Changing a nanobody against a bacterial DUF7668 domain-containing protein

Our target is a DUF7668 domain-containing protein from bacteria, with this sequence: MQRPSLDAAEADIIAFARAWVRFAAQHGLDEALGLIDRRDSDPPWSEAFVRAMSDDHFGDCQTCVITDPDAFSDLGVFAYRYNDDSGFAVDHDLAMNHQRSDFTAQFVFSKTPHGYAIYLEDIHVL

Our starting binder is a nanobody of 122 residues: QVQLVESGGGSVQPGGSLRLSCVVSGYSSNHFWVGWFRQVPGKGLEWVSGIWVSSGKTYYADSVKGRFTISQDNAKNTVYLQMNSLKPEDTAMYYCAAVDARHILSFRYWYWGKGTQVTVSS

This is the structural model for those sequences.
Amino acid sequence: MQRPSLDAAEADIIAFARAWVRFAAQHGLDEALGLIDRRDSDPPWSEAFVRAMSDDHFGDCQTCVITDPDAFSDLGVFAYRYNDDSGFAVDHDLAMNHQRSDFTAQFVFSKTPHGYAIYLEDIHVL
Amino acid sequence: QVQLVESGGGSVQPGGSLRLSCVVSGYSSNHFWVGWFRQVPGKGLEWVSGIWVSSGKTYYADSVKGRFTISQDNAKNTVYLQMNSLKPEDTAMYYCAAVDARHILSFRYWYWGKGTQVTVSS
Repeated sequence: MQRPSLDAAEADIIAFARAWVRFAAQHGLDEALGLIDRRDSDPPWSEAFVRAMSDDHFGDCQTCVITDPDAFSDLGVFAYRYNDDSGFAVDHDLAMNHQRSDFTAQFVFSKTPHGYAIYLEDIHVL
Repeated sequence: QVQLVESGGGSVQPGGSLRLSCVVSGYSSNHFWVGWFRQVPGKGLEWVSGIWVSSGKTYYADSVKGRFTISQDNAKNTVYLQMNSLKPEDTAMYYCAAVDARHILSFRYWYWGKGTQVTVSS
């Protein structure tokens, strides 16, 4: 999965986020996390942690996984350019447990001299 | 104002046991989650265990399953982490954290204790 270049269009930023969510659905969250970056200040993301936090919401921990977004035609994906041109935030609505969910994944795409650093900033309910 | 205070850390030999306590104050209801996390210097934060206060349902990272037990005493507003069969790799600063049910996975809305040190060495 190729990272967008620093001169990429907003559409390419969105395409990466969607491709990442699809990869997480197909291969699991732990493998998908290996394709992006981590900061010490980030949540301790893992499949086990996300399942533990979301289990009570769905009532069945075996099905509390990110679902392929291509199975749904209307999941929102939005990019927000930072005013200082340092990068983008991307919100990608999630399907989970083979159904629509209220969860949204938020990514940060930060410009560096070597390309974008990409972090999973948050998963939140709208 | 939500506050969390950890206690019960210390030094122990491999195979030993410790019980950590986290006193949680400032919530007006029981619709929140309390978790234990740990951090080794130079490494990122690791999730250890969690409990939903309202339901009492518990969760564990694979690295601690069968050795650690999380529990609560609602009369004392306290969450416990019983740590048995301790190993040198369990050495870390242990933090408790809490979050309202509305903000699960939204790390920035979490309340954190200051931590308690656990050291496992011969």

The site spans a target helix from Ala48 to Asp56, the preceding loop around Pro43 and Pro44, nearby Phe103, and a strand from Glu121 to His124. At the start, the binder's framework residues Phe37 and Trp47 cover target Pro44 and Phe49, its CDR2 loop meets Asp55 and Asp56, and its CDR3 loop sets Leu105 among target Val50, Met53, Phe103 and Ile123. Numbering runs sequentially along each chain, without an antibody scheme.

Every structure and binding outcome here comes from computation rather than experiment. A script chooses the changes, and we compare each mutant with the best design so far.

1. The short version for Leu105 to Val with Ser106 to Gln: much worse predicted binding. Binder Leu105 sits in a hydrophobic patch, while Ser106 grazes the target strand. The mutant cannot be placed reliably, so we have no new contacts to read. Valine may be too short for the patch, but glutamine could share the blame. We keep the starting design.

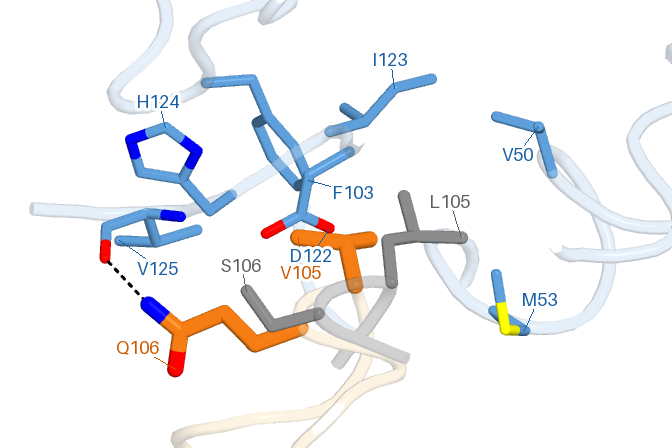
Leu105 to Val and Ser106 to Gln, old side chains gray and new ones orange, with target residues including Val50, Met53, Phe103 and Ile123 in blue. Throughout, dashed lines are the polar contacts of just the one model drawn; a bond that most other predictions lack is treated as absent in the text.

2. The modeled complex suggests that Ser28 to Thr with Trp33 to Phe tightens binding. Binder position 28 has no lasting contact either way. Trp33 rests against target Met53, whereas Phe33 reaches Ala52 too. Binder Trp52 also gains Met53, and His31 forms a hydrogen bond to target Asp56. Perhaps the smaller ring lets these loops settle against the helix. We carry both changes forward.

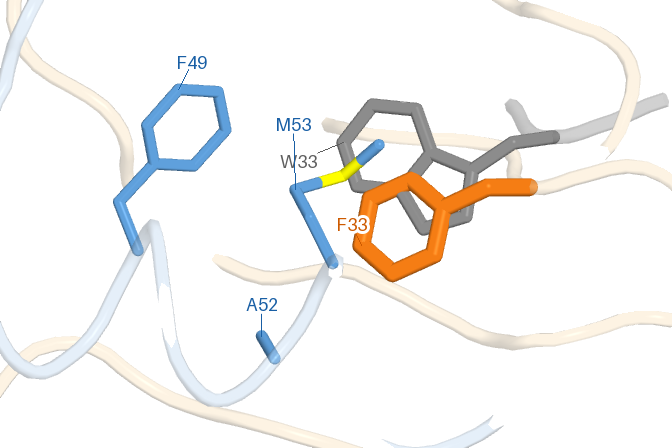
Trp33 to Phe beside target Phe49, Ala52 and Met53.

3. For the binder in complex with the target, Val34 to Thr with Trp110 to Phe is predicted to enhance affinity. Position 34 stays off the interface, and position 110 keeps target Met53 while giving up Phe49 in this model. The gains lie elsewhere: binder Lys57 and Leu105 form hydrogen bonds to the backbones of target Gly59 and Val125, respectively, and Ser106 bonds to Asp122. That suggests an indirect improvement in fit. Both changes stay.

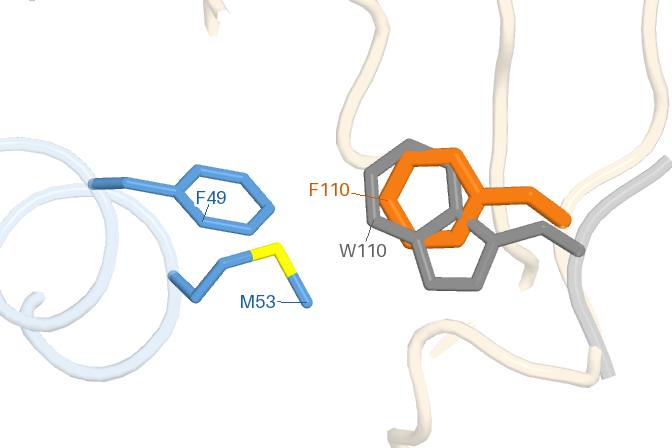
Trp110 to Phe beside target Phe49 and Met53.

4. Introducing Phe32 to Tyr and Ile104 to Gly is expected to raise binding. Position 32 has no stable target partner, and glycine trades the contact of Ile104 with target Leu126 for a brush with Val125. But consider binder Phe107: it leaves target Pro43 and Pro44 for the hydrophobic pocket lined by Trp45, Val50 and Met53. Glycine's flexible backbone may allow this rearrangement, though we cannot separate it from Tyr32. With both changes, this becomes the best design so far.

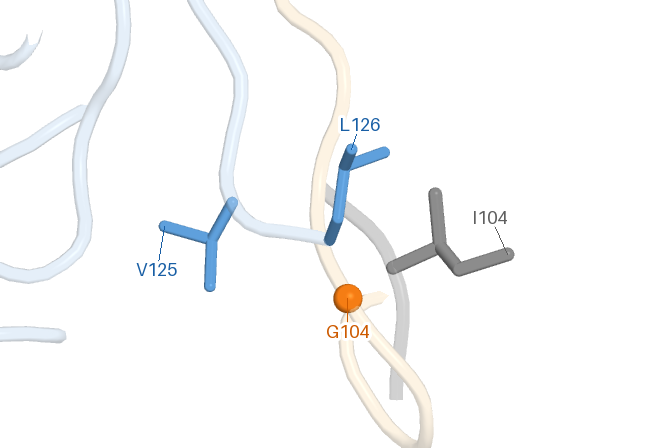
Ile104 to Gly near target Val125 and Leu126.

5. Two changes are made, His31 to Ser and Phe107 to Leu, and the predicted outcome is a large decline in binding. Ser31 loses the hydrogen bond to target Asp56. Phe107 fills the pocket and bonds through its backbone to target Asp122 and Ile123, whereas Leu107 lies out against Pro43. Leucine is hydrophobic too, but may lack the broad surface needed to hold the loop there. We keep neither change.

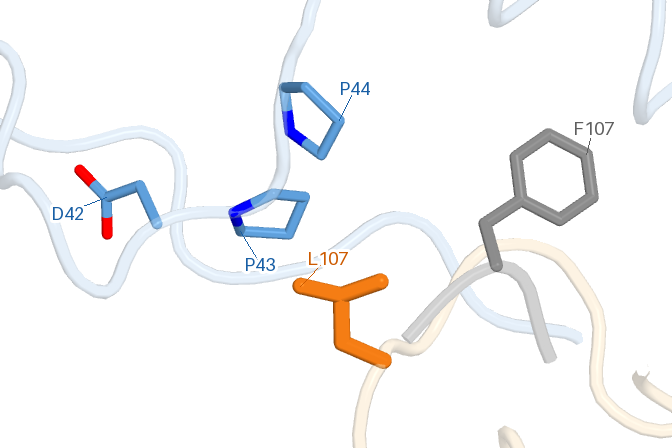
Phe107 to Leu near target Asp42, Pro43 and Pro44, with the old binder laid onto the new pose.

6. With Phe33 to Tyr and Leu105 to Glu, interaction is predicted to be disfavoured. Tyr33 keeps target Met53 but loses Ala52, and binder His31 lets go of Asp56. Glu105 retains leucine's contacts with target Phe103 and Val125 and adds a hydrogen bond to His57. That bond may not repay the cost of putting a charge and a hydroxyl beside hydrophobic surface. We drop this mutant.

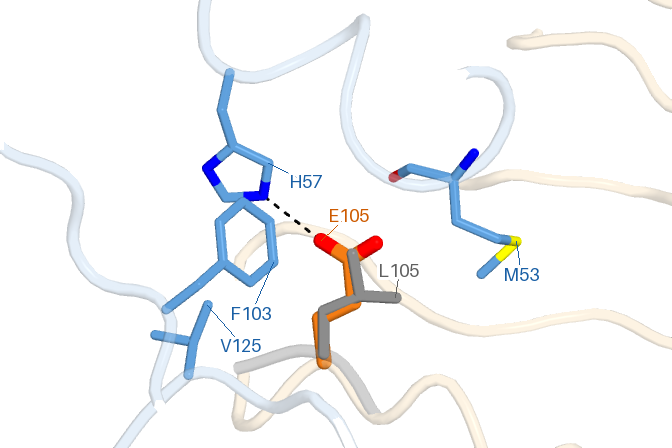
Leu105 to Glu among target Met53, His57, Phe103 and Val125.

7. The short version for Leu105 to Ile with Phe107 to Ser: binding is predicted to be far weaker. The binder shifts, and Ser107 bonds to the backbone of target Ser41, outside the pocket. Ile105 moves onto target Trp45, Phe49 and Met53, its backbone bond sliding from Val125 to Ile123. A small polar side chain probably cannot anchor the loop as the ring does. Both changes are discarded.

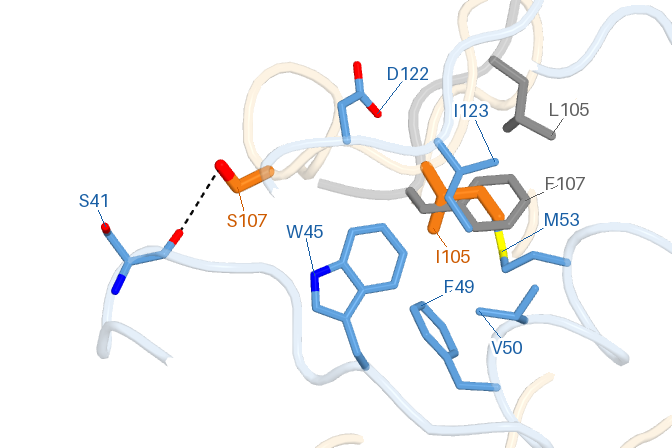
Phe107 to Ser and Leu105 to Ile near target Ser41, Trp45, Met53 and Ile123, with the old binder overlaid on the new pose.

8. The modeled complex suggests that Tyr59 to Gly with Phe107 to Met greatly loosens binding. Binder Tyr59 lies against target Ala52 and hydrogen-bonds to Asp55, while glycine only skims Ala52. In a shifted pose, Met107 sits outside the pocket, against target Pro43, Pro44 and Phe49. Two aromatic supports disappear together, so either loss could matter. We retain the existing rings.

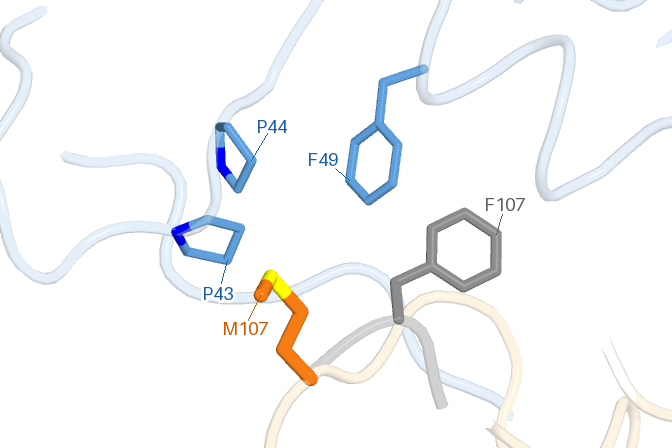
Phe107 to Met near target Pro43, Pro44 and Phe49, with the old binder overlaid on the new pose.

9. In the complex, Gly104 to Asp with Leu105 to Ile is computed to reduce affinity. Asp104 touches target Leu126, and Ile105 exchanges Phe103 for Met53 and Val125 while keeping its backbone bond. These contacts do not clearly explain the decline, although losing glycine's freedom could strain the loop. The best design so far stands.

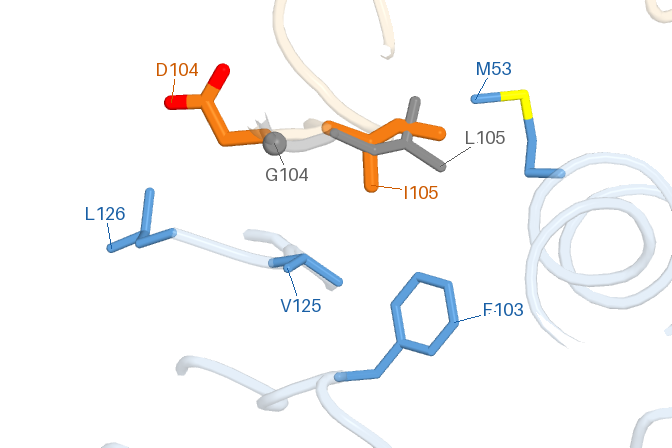
Leu105 to Ile and Gly104 to Asp beside target Met53, Phe103, Val125 and Leu126.

10. Introducing His31 to Ser and Thr34 to Val is expected to leave binding about the same. Hydrogen bonds to target Asp56 and Gly59 disappear, and position 34 remains out of contact. This suggests that Phe107 to Leu causes most of the decline in mutant 5, and that Thr34 adds little in the present design. We stay with His31 and Thr34.

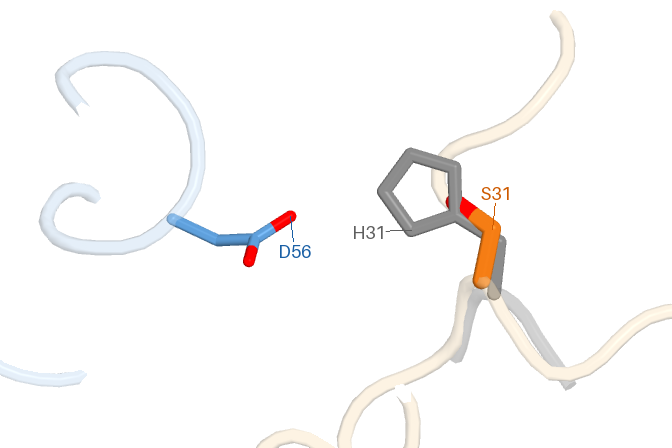
His31 to Ser beside target Asp56.

11. Now Leu105 to Phe comes with Phe107 to Leu, and the computed outcome is a steep decline in binding. As the binder shifts, Phe105 takes over the pocket contacts and backbone bonds of Phe107, leaving Leu107 on target Pro43 and Pro44. So filling the pocket is apparently not enough. Doing it from position 105 gives up the backbone bond to target Val125 and may seat the rest of the loop poorly. We reject the swap.

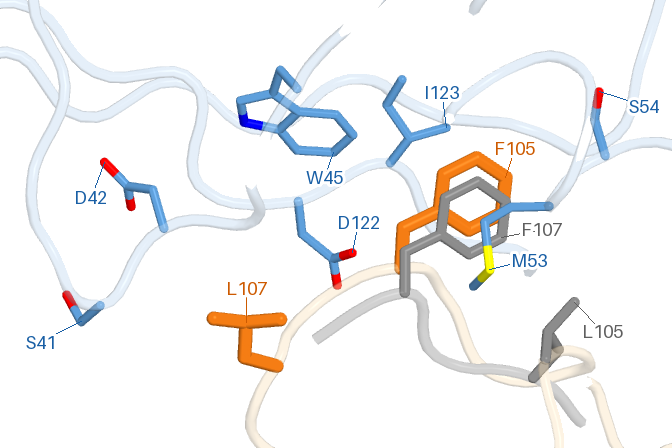
Leu105 to Phe and Phe107 to Leu near target Trp45, Met53, Asp122 and Ile123, with the old binder overlaid on the new pose.

12. With Val99 to Gly and Leu105 to Phe, the modeled interaction is strongly disfavoured. Glycine removes a faint contact with target Met53. Phe105 again enters the pocket, while binder Phe107 loses target Val50 and Phe103 and meets Pro43. The two rings seem to compete for one space, though Gly99 may also loosen the loop's base. Neither change is kept.

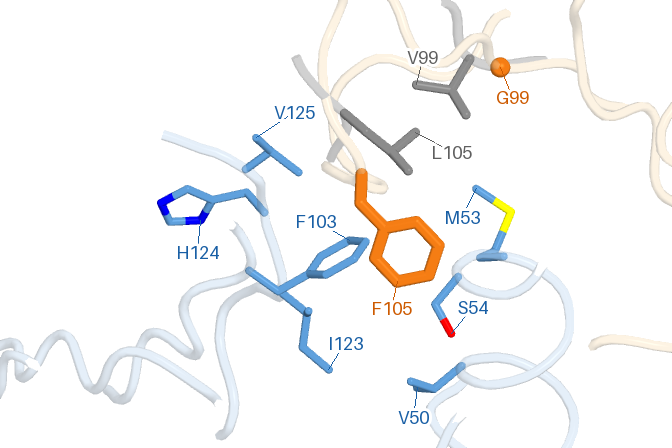
Leu105 to Phe and Val99 to Gly with target Val50, Met53, Phe103 and Ile123.

13. The short version for Leu105 to Phe with Arg108 to Ser: binding is expected to be much poorer. Binder Arg108 forms salt bridges with target Asp42 and Glu121 and hydrogen bonds to the backbones of Ser41 and Glu121. Serine merely brushes Asp122. Meanwhile Phe105 occupies the pocket and Phe107 moves to the target prolines. Lost charge pairing and ring competition probably both contribute, and we set the pair aside.

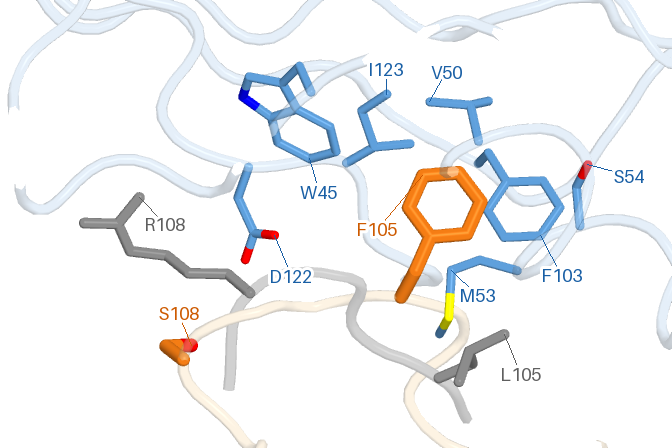
Leu105 to Phe and Arg108 to Ser near target Trp45, Met53, Phe103 and Asp122, with the old binder overlaid on the new pose.

14. The modeled complex suggests that Phe107 to Leu with Arg108 to Gly loosens binding sharply. Leu107 lies on the target prolines, and Gly108 has no side chain to replace the salt bridges. The binder repositions, bringing Leu105 against target Trp45 and Val50, which apparently cannot make up for losing both ring and charge. We carry neither forward.

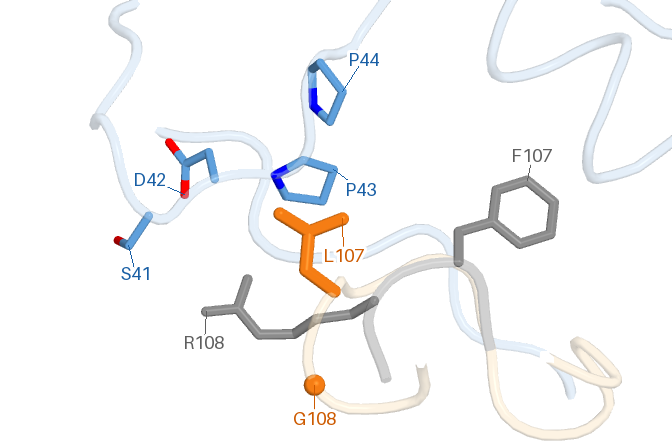
Phe107 to Leu and Arg108 to Gly near target Ser41, Asp42, Pro43 and Pro44, with the old binder overlaid on the new pose.

15. For the bound nanobody, Tyr59 to Leu with Arg108 to Asp is predicted to reduce affinity greatly. Leu59 keeps target Ala52 but has no hydroxyl for Asp55. Asp108 loses the salt bridges and brings a negative charge close to target Asp122, where repulsion is plausible. The pose moves, and binder Phe107 slips from the pocket toward the prolines. This mutant is dropped.

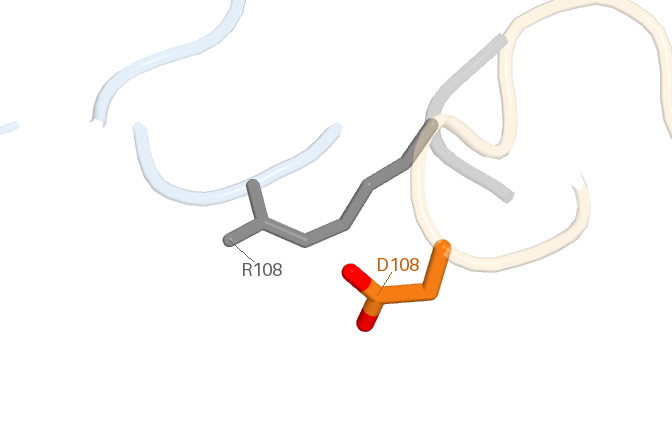
Arg108 to Asp, with the old binder overlaid on the new pose and no target residue close enough to draw.

16. Introducing Lys57 to Phe and Gly104 to Arg is expected to lower binding by a wide margin. Phe57 touches target His57 but loses lysine's bond to the Gly59 backbone. Arg104 gains target Met53, Phe103 and a salt bridge with Asp56, so contacts alone do not explain the result. Since mutant 10 tolerates losing the Gly59 bond, added bulk or lost flexibility seems a likelier cause. We keep Lys57 and Gly104.

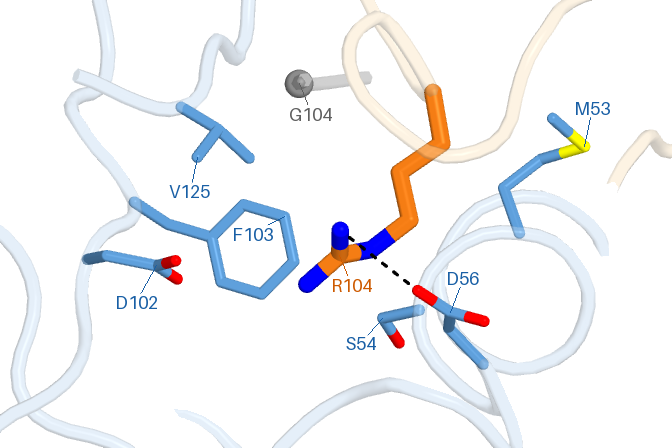
Gly104 to Arg near target Met53, Asp56 and Phe103, with the old binder overlaid on the new pose.

17. The binder receives Phe33 to Ile and Leu105 to Ile, and the predicted outcome is a decline in binding. Ile33 holds target Met53 but loses Ala52. In a shifted pose, Ile105 enters the pocket and pairs with the Ile123 backbone, while binder Phe107 loses target Trp45 and Val50. Displacing that ring may be the cost, although mutant 9 shows that Ile105 does not always slide along the strand. Neither change stays.

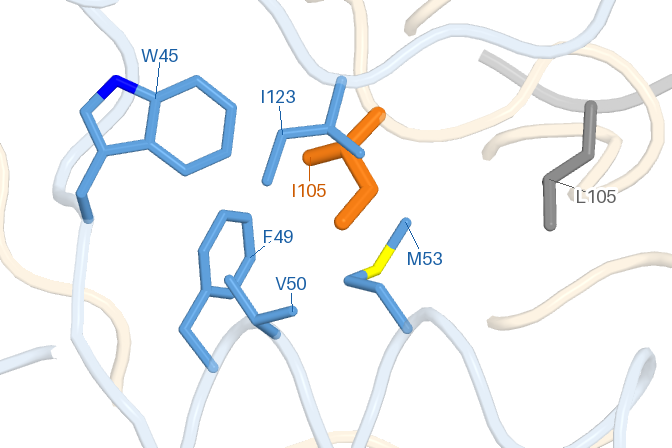
Leu105 to Ile among target Trp45, Phe49, Val50, Met53 and Ile123, with the old binder overlaid on the new pose.

18. With Arg108 to Tyr and Phe110 to Asp, interaction is computed to be heavily disfavoured. Tyr108 still lies against target Pro43, Glu121 and Asp122 and bonds to the Glu121 backbone, but cannot form salt bridges. Asp110 abandons target Phe49 and Met53, both touched by Phe110 in the best design so far. Binder Phe107 also loses its backbone bond to Ile123. We have probably removed charge where it helps and added it where a hydrophobic group fits, so we discard both.

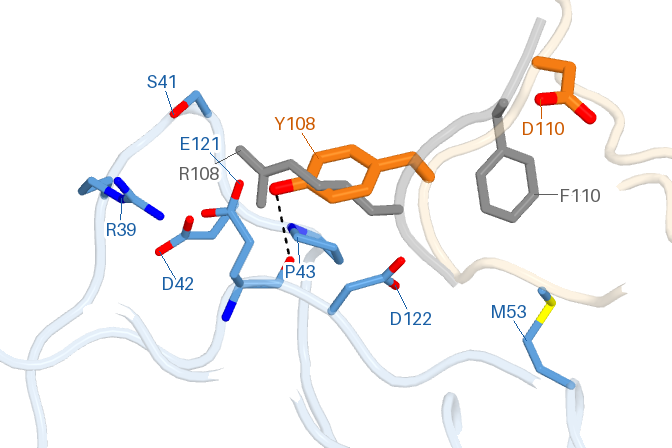
Arg108 to Tyr and Phe110 to Asp with target Asp42, Pro43, Met53, Glu121 and Asp122.

The best design overall is mutant 4, predicted to bind far better than the start. It carries Ser28 to Thr, Phe32 to Tyr, Trp33 to Phe, Val34 to Thr, Ile104 to Gly and Trp110 to Phe.

Its sequence is: QVQLVESGGGSVQPGGSLRLSCVVSGYTSNHYFTGWFRQVPGKGLEWVSGIWVSSGKTYYADSVKGRFTISQDNAKNTVYLQMNSLKPEDTAMYYCAAVDARHGLSFRYFYWGKGTQVTVSS

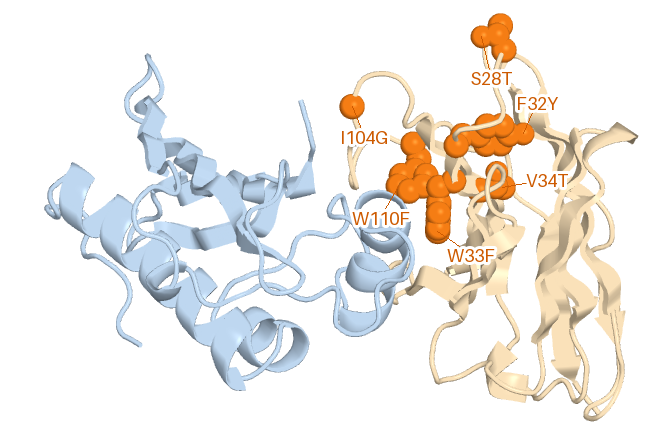
The whole final complex, with the target pale blue, the binder pale orange and side chains that differ from the start as orange spheres.

So what does this target want? The predictions favor a CDR3 that puts Phe107 in the pocket formed by target Trp45, Val50, Met53, Phe103 and Ile123, with positively charged Arg108 bridging Asp42 and Glu121. They favor flexible Gly104 and aliphatic Leu105 alongside, with the backbones of binder residues 105 and 107 bonded to target Val125 and Ile123.

Along the helix, they favor phenylalanine at binder positions 33 and 110 against target Met53, and Tyr59 offering a ring to Ala52 and a hydrogen bond to Asp55. Binder Phe37, Leu45, Trp47 and Trp52 complete the hydrophobic surface, though no mutant tests them. Positions 31 and 34 look more forgiving.

The predictions argue against losing the ring at 107, adding a rival ring at 105, removing or reversing the charge at 108, putting charged side chains at 104, and placing acids at 105 or 110. Because the changes come in pairs, these single-position preferences remain inferences. The broad pattern is that keeping the whole CDR3 loop seated counts for more, in predicted binding, than gaining any one new contact.